The target is TusB from Gammaproteobacteria, with the sequence: MTLHLVTASPFSSPALEQCLAQLGDKDGILLLEDGVYALNAPSWQRRLNALNQPVYVLQSDCLARGMGESPALFHSVDMASVVELTLEYNNSLTWT

The starting binder is a nanobody, numbered sequentially along its chain: EVQLVESGGGLVQAGGSLRLSCVASGILDPNGLTAWYRQPPGNERDWVATILLSRLYYADSVKGRFTVSRDNAKNTLYLQMNSLEPEDTATYYCWDAGNRIWGQGTLVTVSS

Predicted structure:
């Protein structure tokens, strides 16, 4: 069980594509930093929503970028919840 | 095997300051998440602060009073605690998500 921290925008980096290529069945994805920009693309929203794995979004990074609250289809989390997620998963990987 | 060792705790009067240190025995992922937690006596642990990709995040209860930082040359994380209040009394722990390790904790007691 790996928590994948995707910190780079899919508009400028292959980080999210690379993460999806190595995504295990019991893994989770956390979008944070510029990674939250994936939510600005309907095609990325559809791909992420089609996953069986949970997709989390750090709400403060959305707000800092002028984005509203994340869509209800994704788990909006604060940083306290992010740290709890890192405790619940067996390891974490950061994609930049 | 990486270990984290906290130090700098102690007894301090309300309004005082302390600087906590968390020394890693090995290399931490520079892109990884590291955090400070605290556990008040008889209560559940609370998140305090996080460093991720040189970005700093704080719990509302400590924002403006606490500062987290990293010294890469010393492989050390710091928590500068100012304007301490009795409610800040707790054992403080650091957490590294990449290696999934806790420090042993350092006790901070703030007297009124």

Every structure and binding outcome described here is a computed prediction, and nothing has been measured.

The first step, L52I in the binder's CDR2, ranks about level with the starting design, which remains the incumbent. Leucine rests against target L5 and L32, whereas isoleucine keeps only L32, and binder N31 loses its backbone hydrogen bond to target T94. Keeping a hydrophobic side chain of the same size may make these losses tolerable.

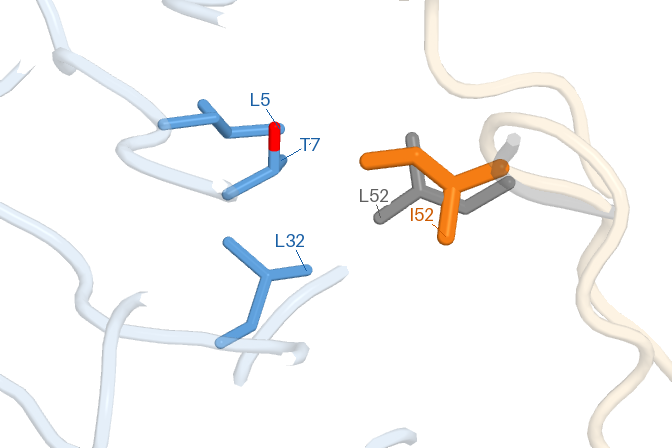
L52I beside target L5, T7 and L32, with the old side chain in gray, the new one in orange and target residues in blue. Only one of the repeated predictions is pictured each time, with dashes for its possible hydrogen bonds; the text goes by what most predictions agree on, which may be fewer bonds.

L33Q/L52S ranks far worse than the incumbent. No reliable bound structure emerges. Binder L33 ordinarily grazes a largely nonpolar target patch including L5, M79 and V83, so making both leucines polar plausibly weakens hydrophobic burial, although their separate effects are unknown.

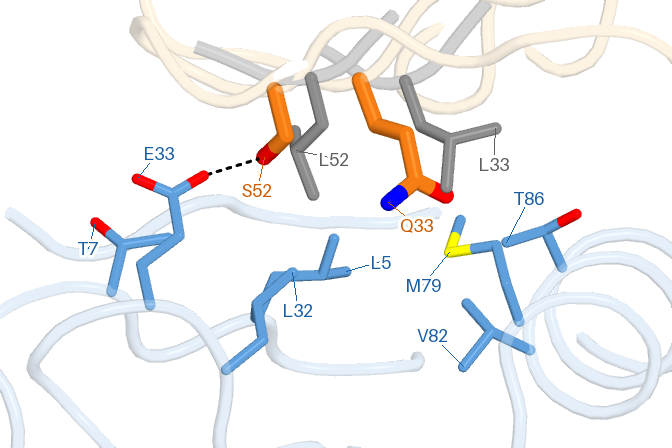
L33Q/L52S among target residues including L5, L32, M79 and V82.

With G98T in CDR3, predicted affinity is essentially unchanged, and the swap is set aside. Glycine brushes target S92, while threonine finds no consistent partner. Binder L33 gains packing against target V83 without evident benefit.

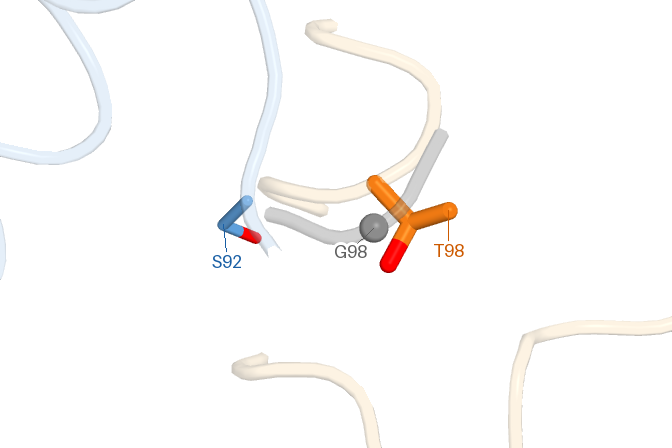
G98T shown with target S92.

G98K likewise ties with the incumbent and is not kept. Lysine only skims target S92, suggesting that this position lies at a tolerant edge. Elsewhere, binder L33 meets target V83 and binder R55 forms a salt bridge with target D61, to no net advantage.

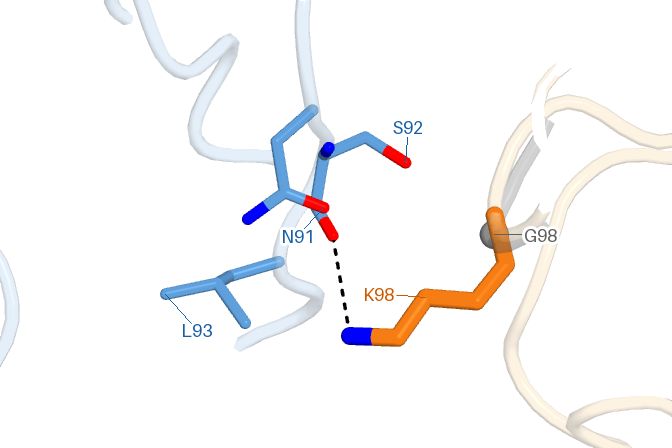
G98K near target N91, S92 and L93.

The pair L33F/R100V performs about as well as the starting design, which stays in place. Phenylalanine lies against target M79, V83 and T86. Valine contacts target N90 and N91 but cannot make arginine's hydrogen bonds to the target backbone at T86, L87, Y89 and N90. Added packing may offset lost bonds, though several other contacts also shift.

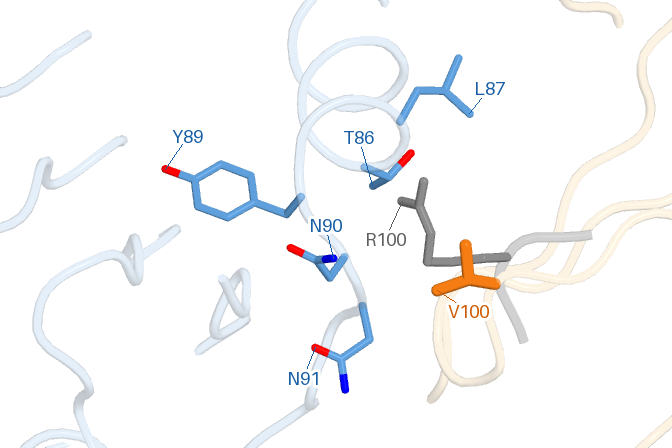
R100V beside target T86, L87, Y89, N90 and N91.

At the same positions, L33D/R100Q gives a far poorer predicted binder. It cannot be placed on the target with confidence. Since the previous variant tolerates losing R100, a charge beside the nonpolar patch is the likelier cause, but neither swap is tested alone.

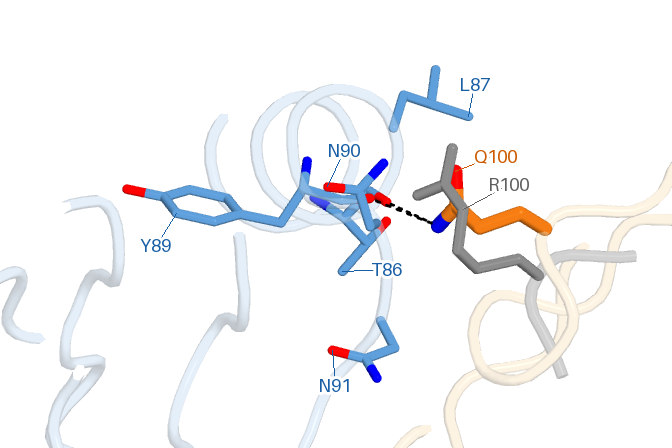
R100Q with target T86, L87, Y89, N90 and N91.

R55A/L56T, in CDR2, ranks far better and becomes the incumbent. Arginine contacts target E33 but brings its positive charge close to target R65. Alanine keeps the E33 contact without that charge, and binder Y57 gains packing against target D61, while binder A35 loses target V83. Position 56 has no stable partner before or after, so relief of repulsion is the more plausible explanation, though threonine may contribute.

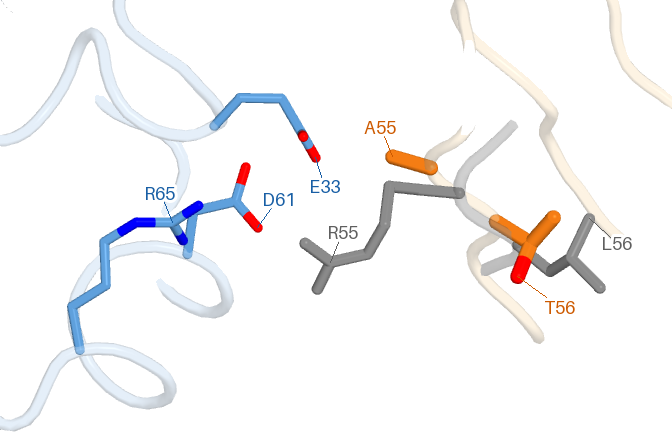
R55A/L56T near target E33, D61 and R65.

Against this new incumbent, T34Q/A55G underperforms badly in silico. Neither residue at binder position 34 engages the target consistently, and glycine scarcely reaches target E33. Binder Y57 loses its hydrogen bond to E33, and binder L53 leaves target T7. Glycine may loosen CDR2, or glutamine may disturb the nanobody's own packing.

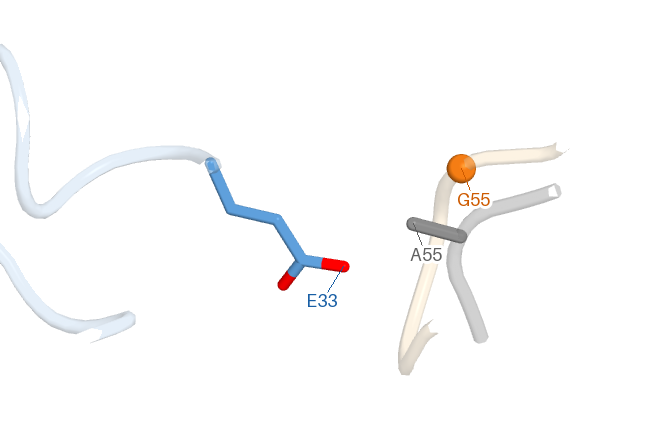
A55G next to target E33.

Predicted affinity is far lower for L52P/Y57P. The model yields no dependable complex. In the incumbent, L52 meets target L32, while Y57 hydrogen-bonds to target E33 and D61 and lies against L58 and M79. Prolines remove these side chains and probably distort the CDR2 backbone as well.

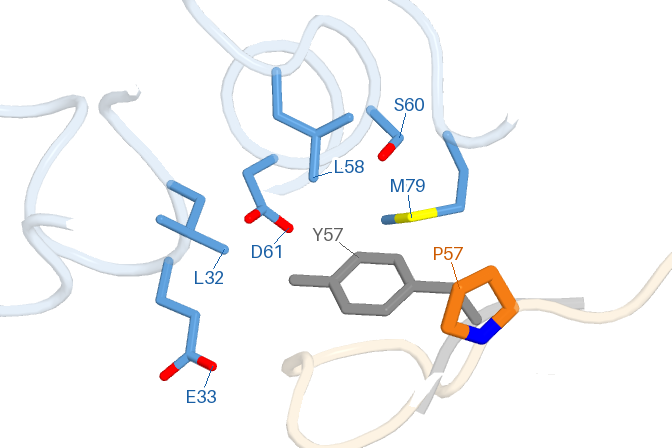
Y57P among target residues including E33, L58, D61 and M79.

T50I/Y57K is predicted to bind far more weakly. Isoleucine adds target V83 to threonine's contact with M79, and lysine forms a salt bridge with target D61 while still touching M79. However, tyrosine's contacts with target E33 and L58 vanish, as does the hydrogen bond from binder W95 to target T86. A charge pair seems a poor substitute for a ring that both packs and hydrogen-bonds, although T50I may share the blame.

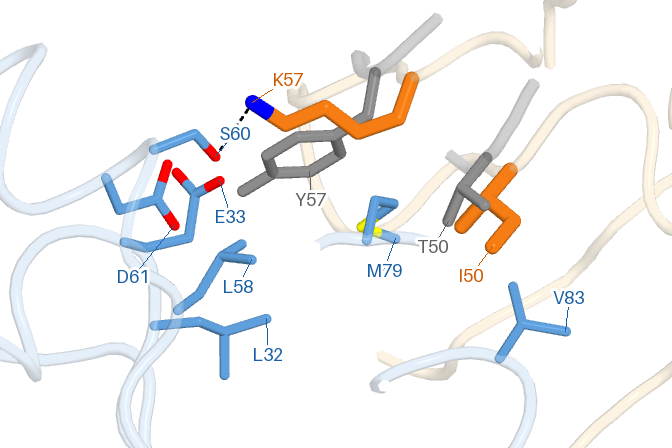
T50I/Y57K with target E33, L58, D61, M79 and V83.

Next, T50S/A97V ranks worse. Serine still touches target M79 and valine still touches target T86, but binder W102 loses its packing against target L87. Extra bulk at position 97 might displace that tryptophan, though the contacts do not show which swap is responsible.

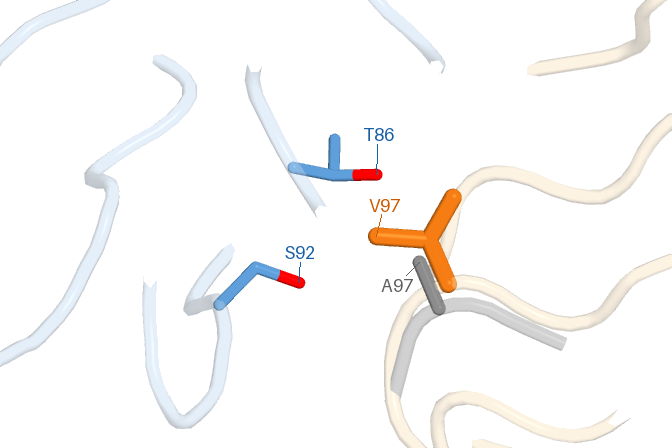
A97V beside target T86 and S92.

P30E/A55R makes a poorer predicted binder. Binder position 30 has no lasting target contact in either form. The restored arginine again approaches target R65, and binder Y57 loses its packing against target D61. This fits charge repulsion, without excluding a cost from replacing the proline.

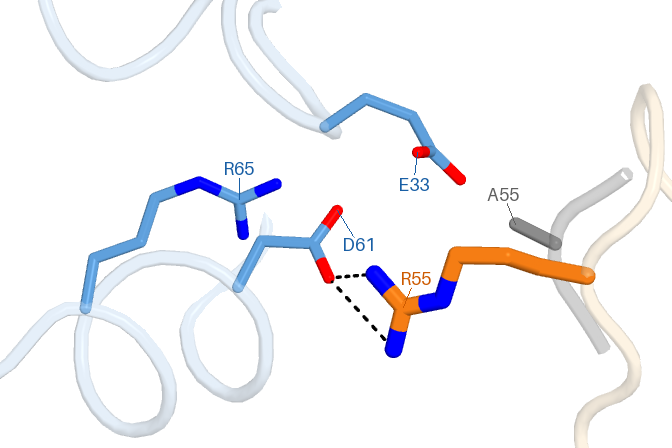
A55R with target E33, D61 and R65.

In CDR1, G32S/L33A ranks far worse. Its binding geometry is left uncertain. The incumbent's L33 rests on target L5 and T86, and its G32 lightly touches target T94. Alanine may leave a hydrophobic gap, while serine may hinder a loop shape that glycine permits.

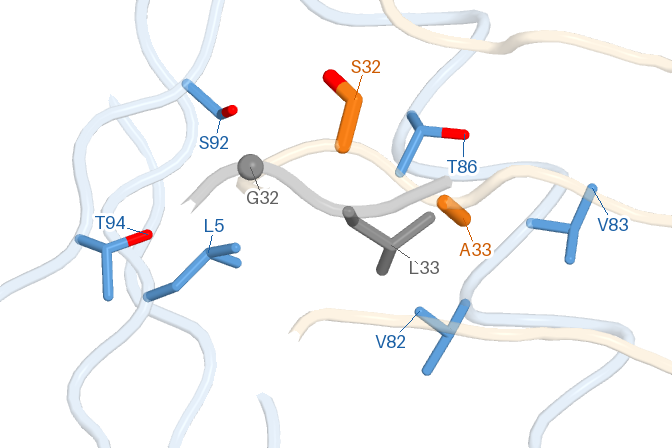
G32S/L33A near target residues including L5, T86 and T94.

L52S/Y57S underperforms by a wide margin in silico. No convincing bound arrangement is found. Small, polar serines are unlikely to cover target L32, L58 and M79 as leucine and tyrosine do, and serine's hydroxyl lacks the reach of tyrosine's.

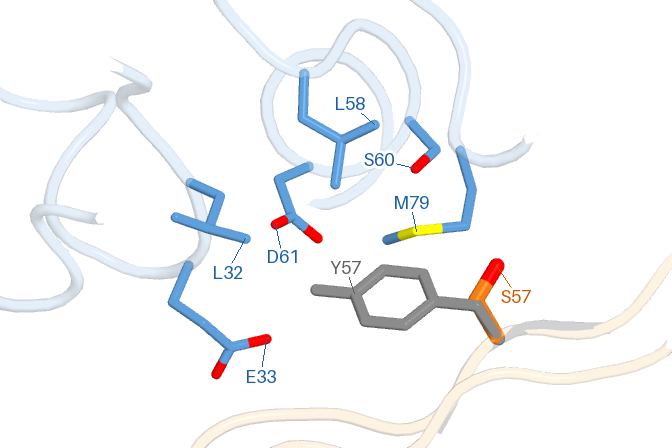
Y57S laid onto the incumbent's pose, with target E33, L58, D61 and M79.

The single swap A97L lowers predicted affinity. Leucine extends alanine's contact with target T86 to L5 and S92, but binder N31 loses both its backbone hydrogen bond and its packing with target T94, and binder A55 leaves target E33. As suggested by the valine variant, bulk here appears to unsettle contacts elsewhere.

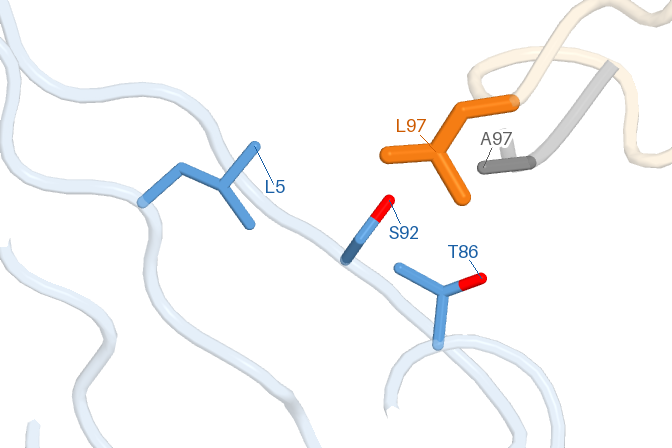
A97L among target L5, T86 and S92.

G32Y/L52D is a far poorer predicted binder. The prediction settles on no trustworthy orientation. Aspartate would put a charge against hydrophobic target L32, and tyrosine could crowd the loop near target T94; either might be enough.

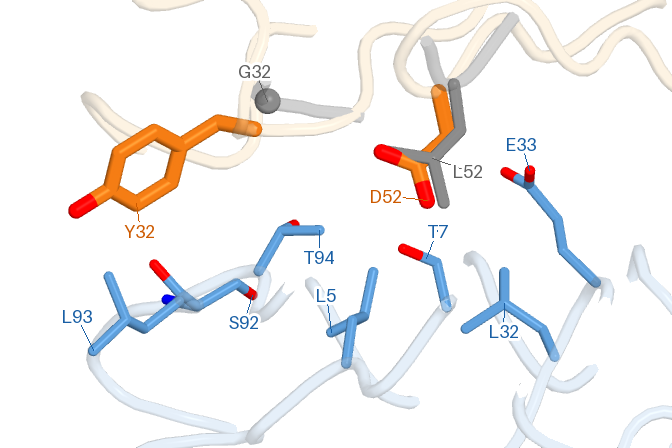
G32Y/L52D with target residues including L5, L32, E33 and T94.

L52I, now made on the R55A/L56T background, ranks better and is carried forward. Both leucine and isoleucine pack against target L32, so the contacts do not explain the gain. The same swap is neutral in the starting design, which suggests that its value depends on the surrounding loop.

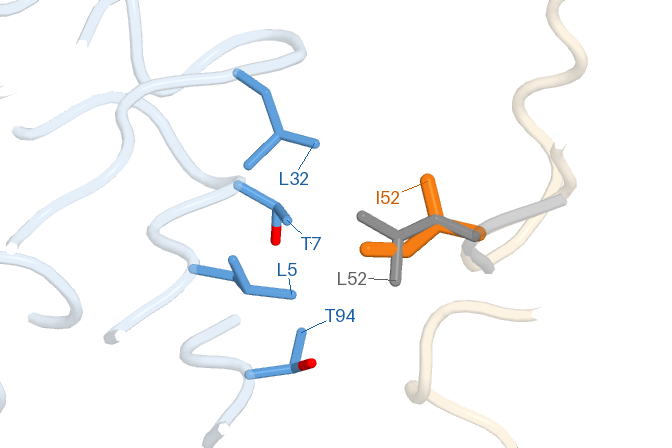
L52I beside target L5, T7, L32 and T94.

L53V/G98T is predicted to bind more tightly and takes over as incumbent. Leucine presses on target T7 and T96, whereas the shorter valine only brushes these and T94, and neighboring binder I52 now reaches target L5. Threonine, like glycine, merely grazes target S92. Trimming position 53 may let I52 settle more closely, but G98T, though neutral earlier, is not tested alone on this background.

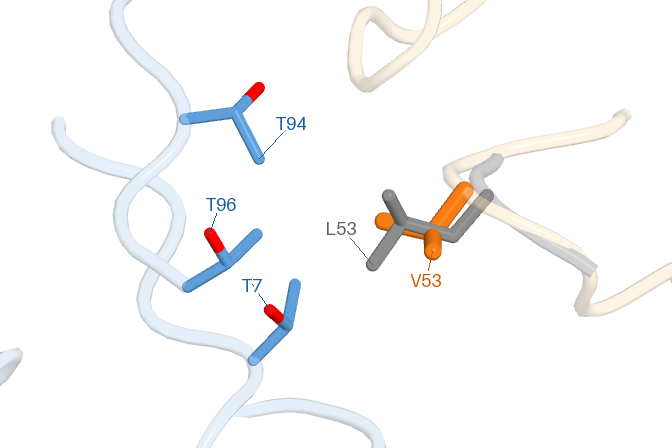
L53V near target T7, T94 and T96.

A55R/T98A ranks far worse and is discarded. Arginine once more sits near target R65, while alanine makes only glancing contact with target N91 and S92. Binder V53 gains packing with target T7, and binder R100 with target Y89 and N91, without compensating. Repulsion is again the likely cause, although T98A may add to it.

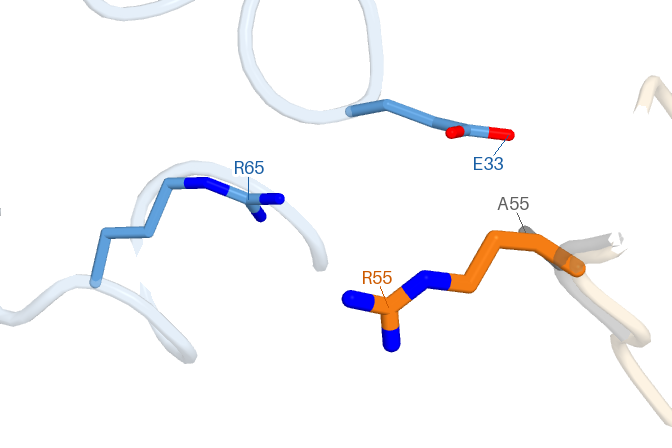
A55R beside target E33 and R65.

The best design overall carries L52I/L53V/R55A/L56T/G98T, ranks far better than the start and has a confidently predicted interface. Its sequence is: EVQLVESGGGLVQAGGSLRLSCVASGILDPNGLTAWYRQPPGNERDWVATIIVSATYYADSVKGRFTVSRDNAKNTLYLQMNSLEPEDTATYYCWDATNRIWGQGTLVTVSS

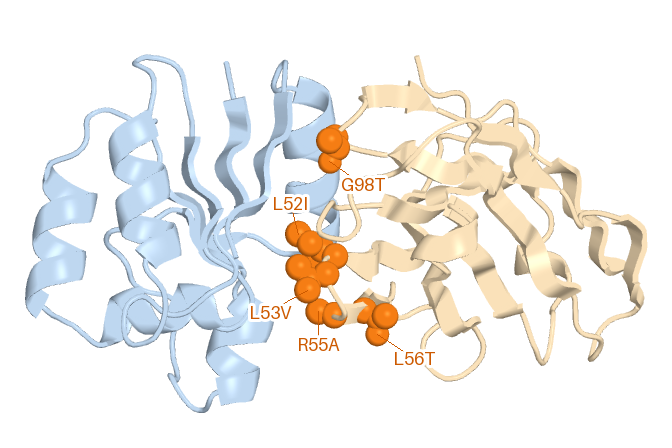
The whole final complex, with the target in pale blue, the binder in pale orange and side chains that differ from the start as orange spheres.

The predictions favor a binder that covers the hydrophobic surface of TusB and anchors it with polar contacts. Binder A35, Y37, W47 and T50 cover target M79, A80 and V83, while binder W95 and W102 lie against target L87. Binder Y37 and R45 engage target E84, binder N31 bonds to target T94, and binder R100 holds the target backbone around T86 to N90, although valine is tolerated there alongside L33F. Of these binder positions, only 50 and 100 are varied, so the roles of the others rest on the modelled structure.

Among the other binder positions, the predictions favor a sizeable hydrophobic residue at 33, isoleucine at 52 against target L5 and L32, and tyrosine at 57 to combine packing with hydrogen bonds to target E33 and D61. Alanine suits 55 and 97, and valine at 53 does well together with threonine at 98. They disfavor a positive charge near target R65, polar or charged residues at binder 33 and 52, loss of the ring at 57 and added bulk at 97, though most of this evidence comes from paired swaps.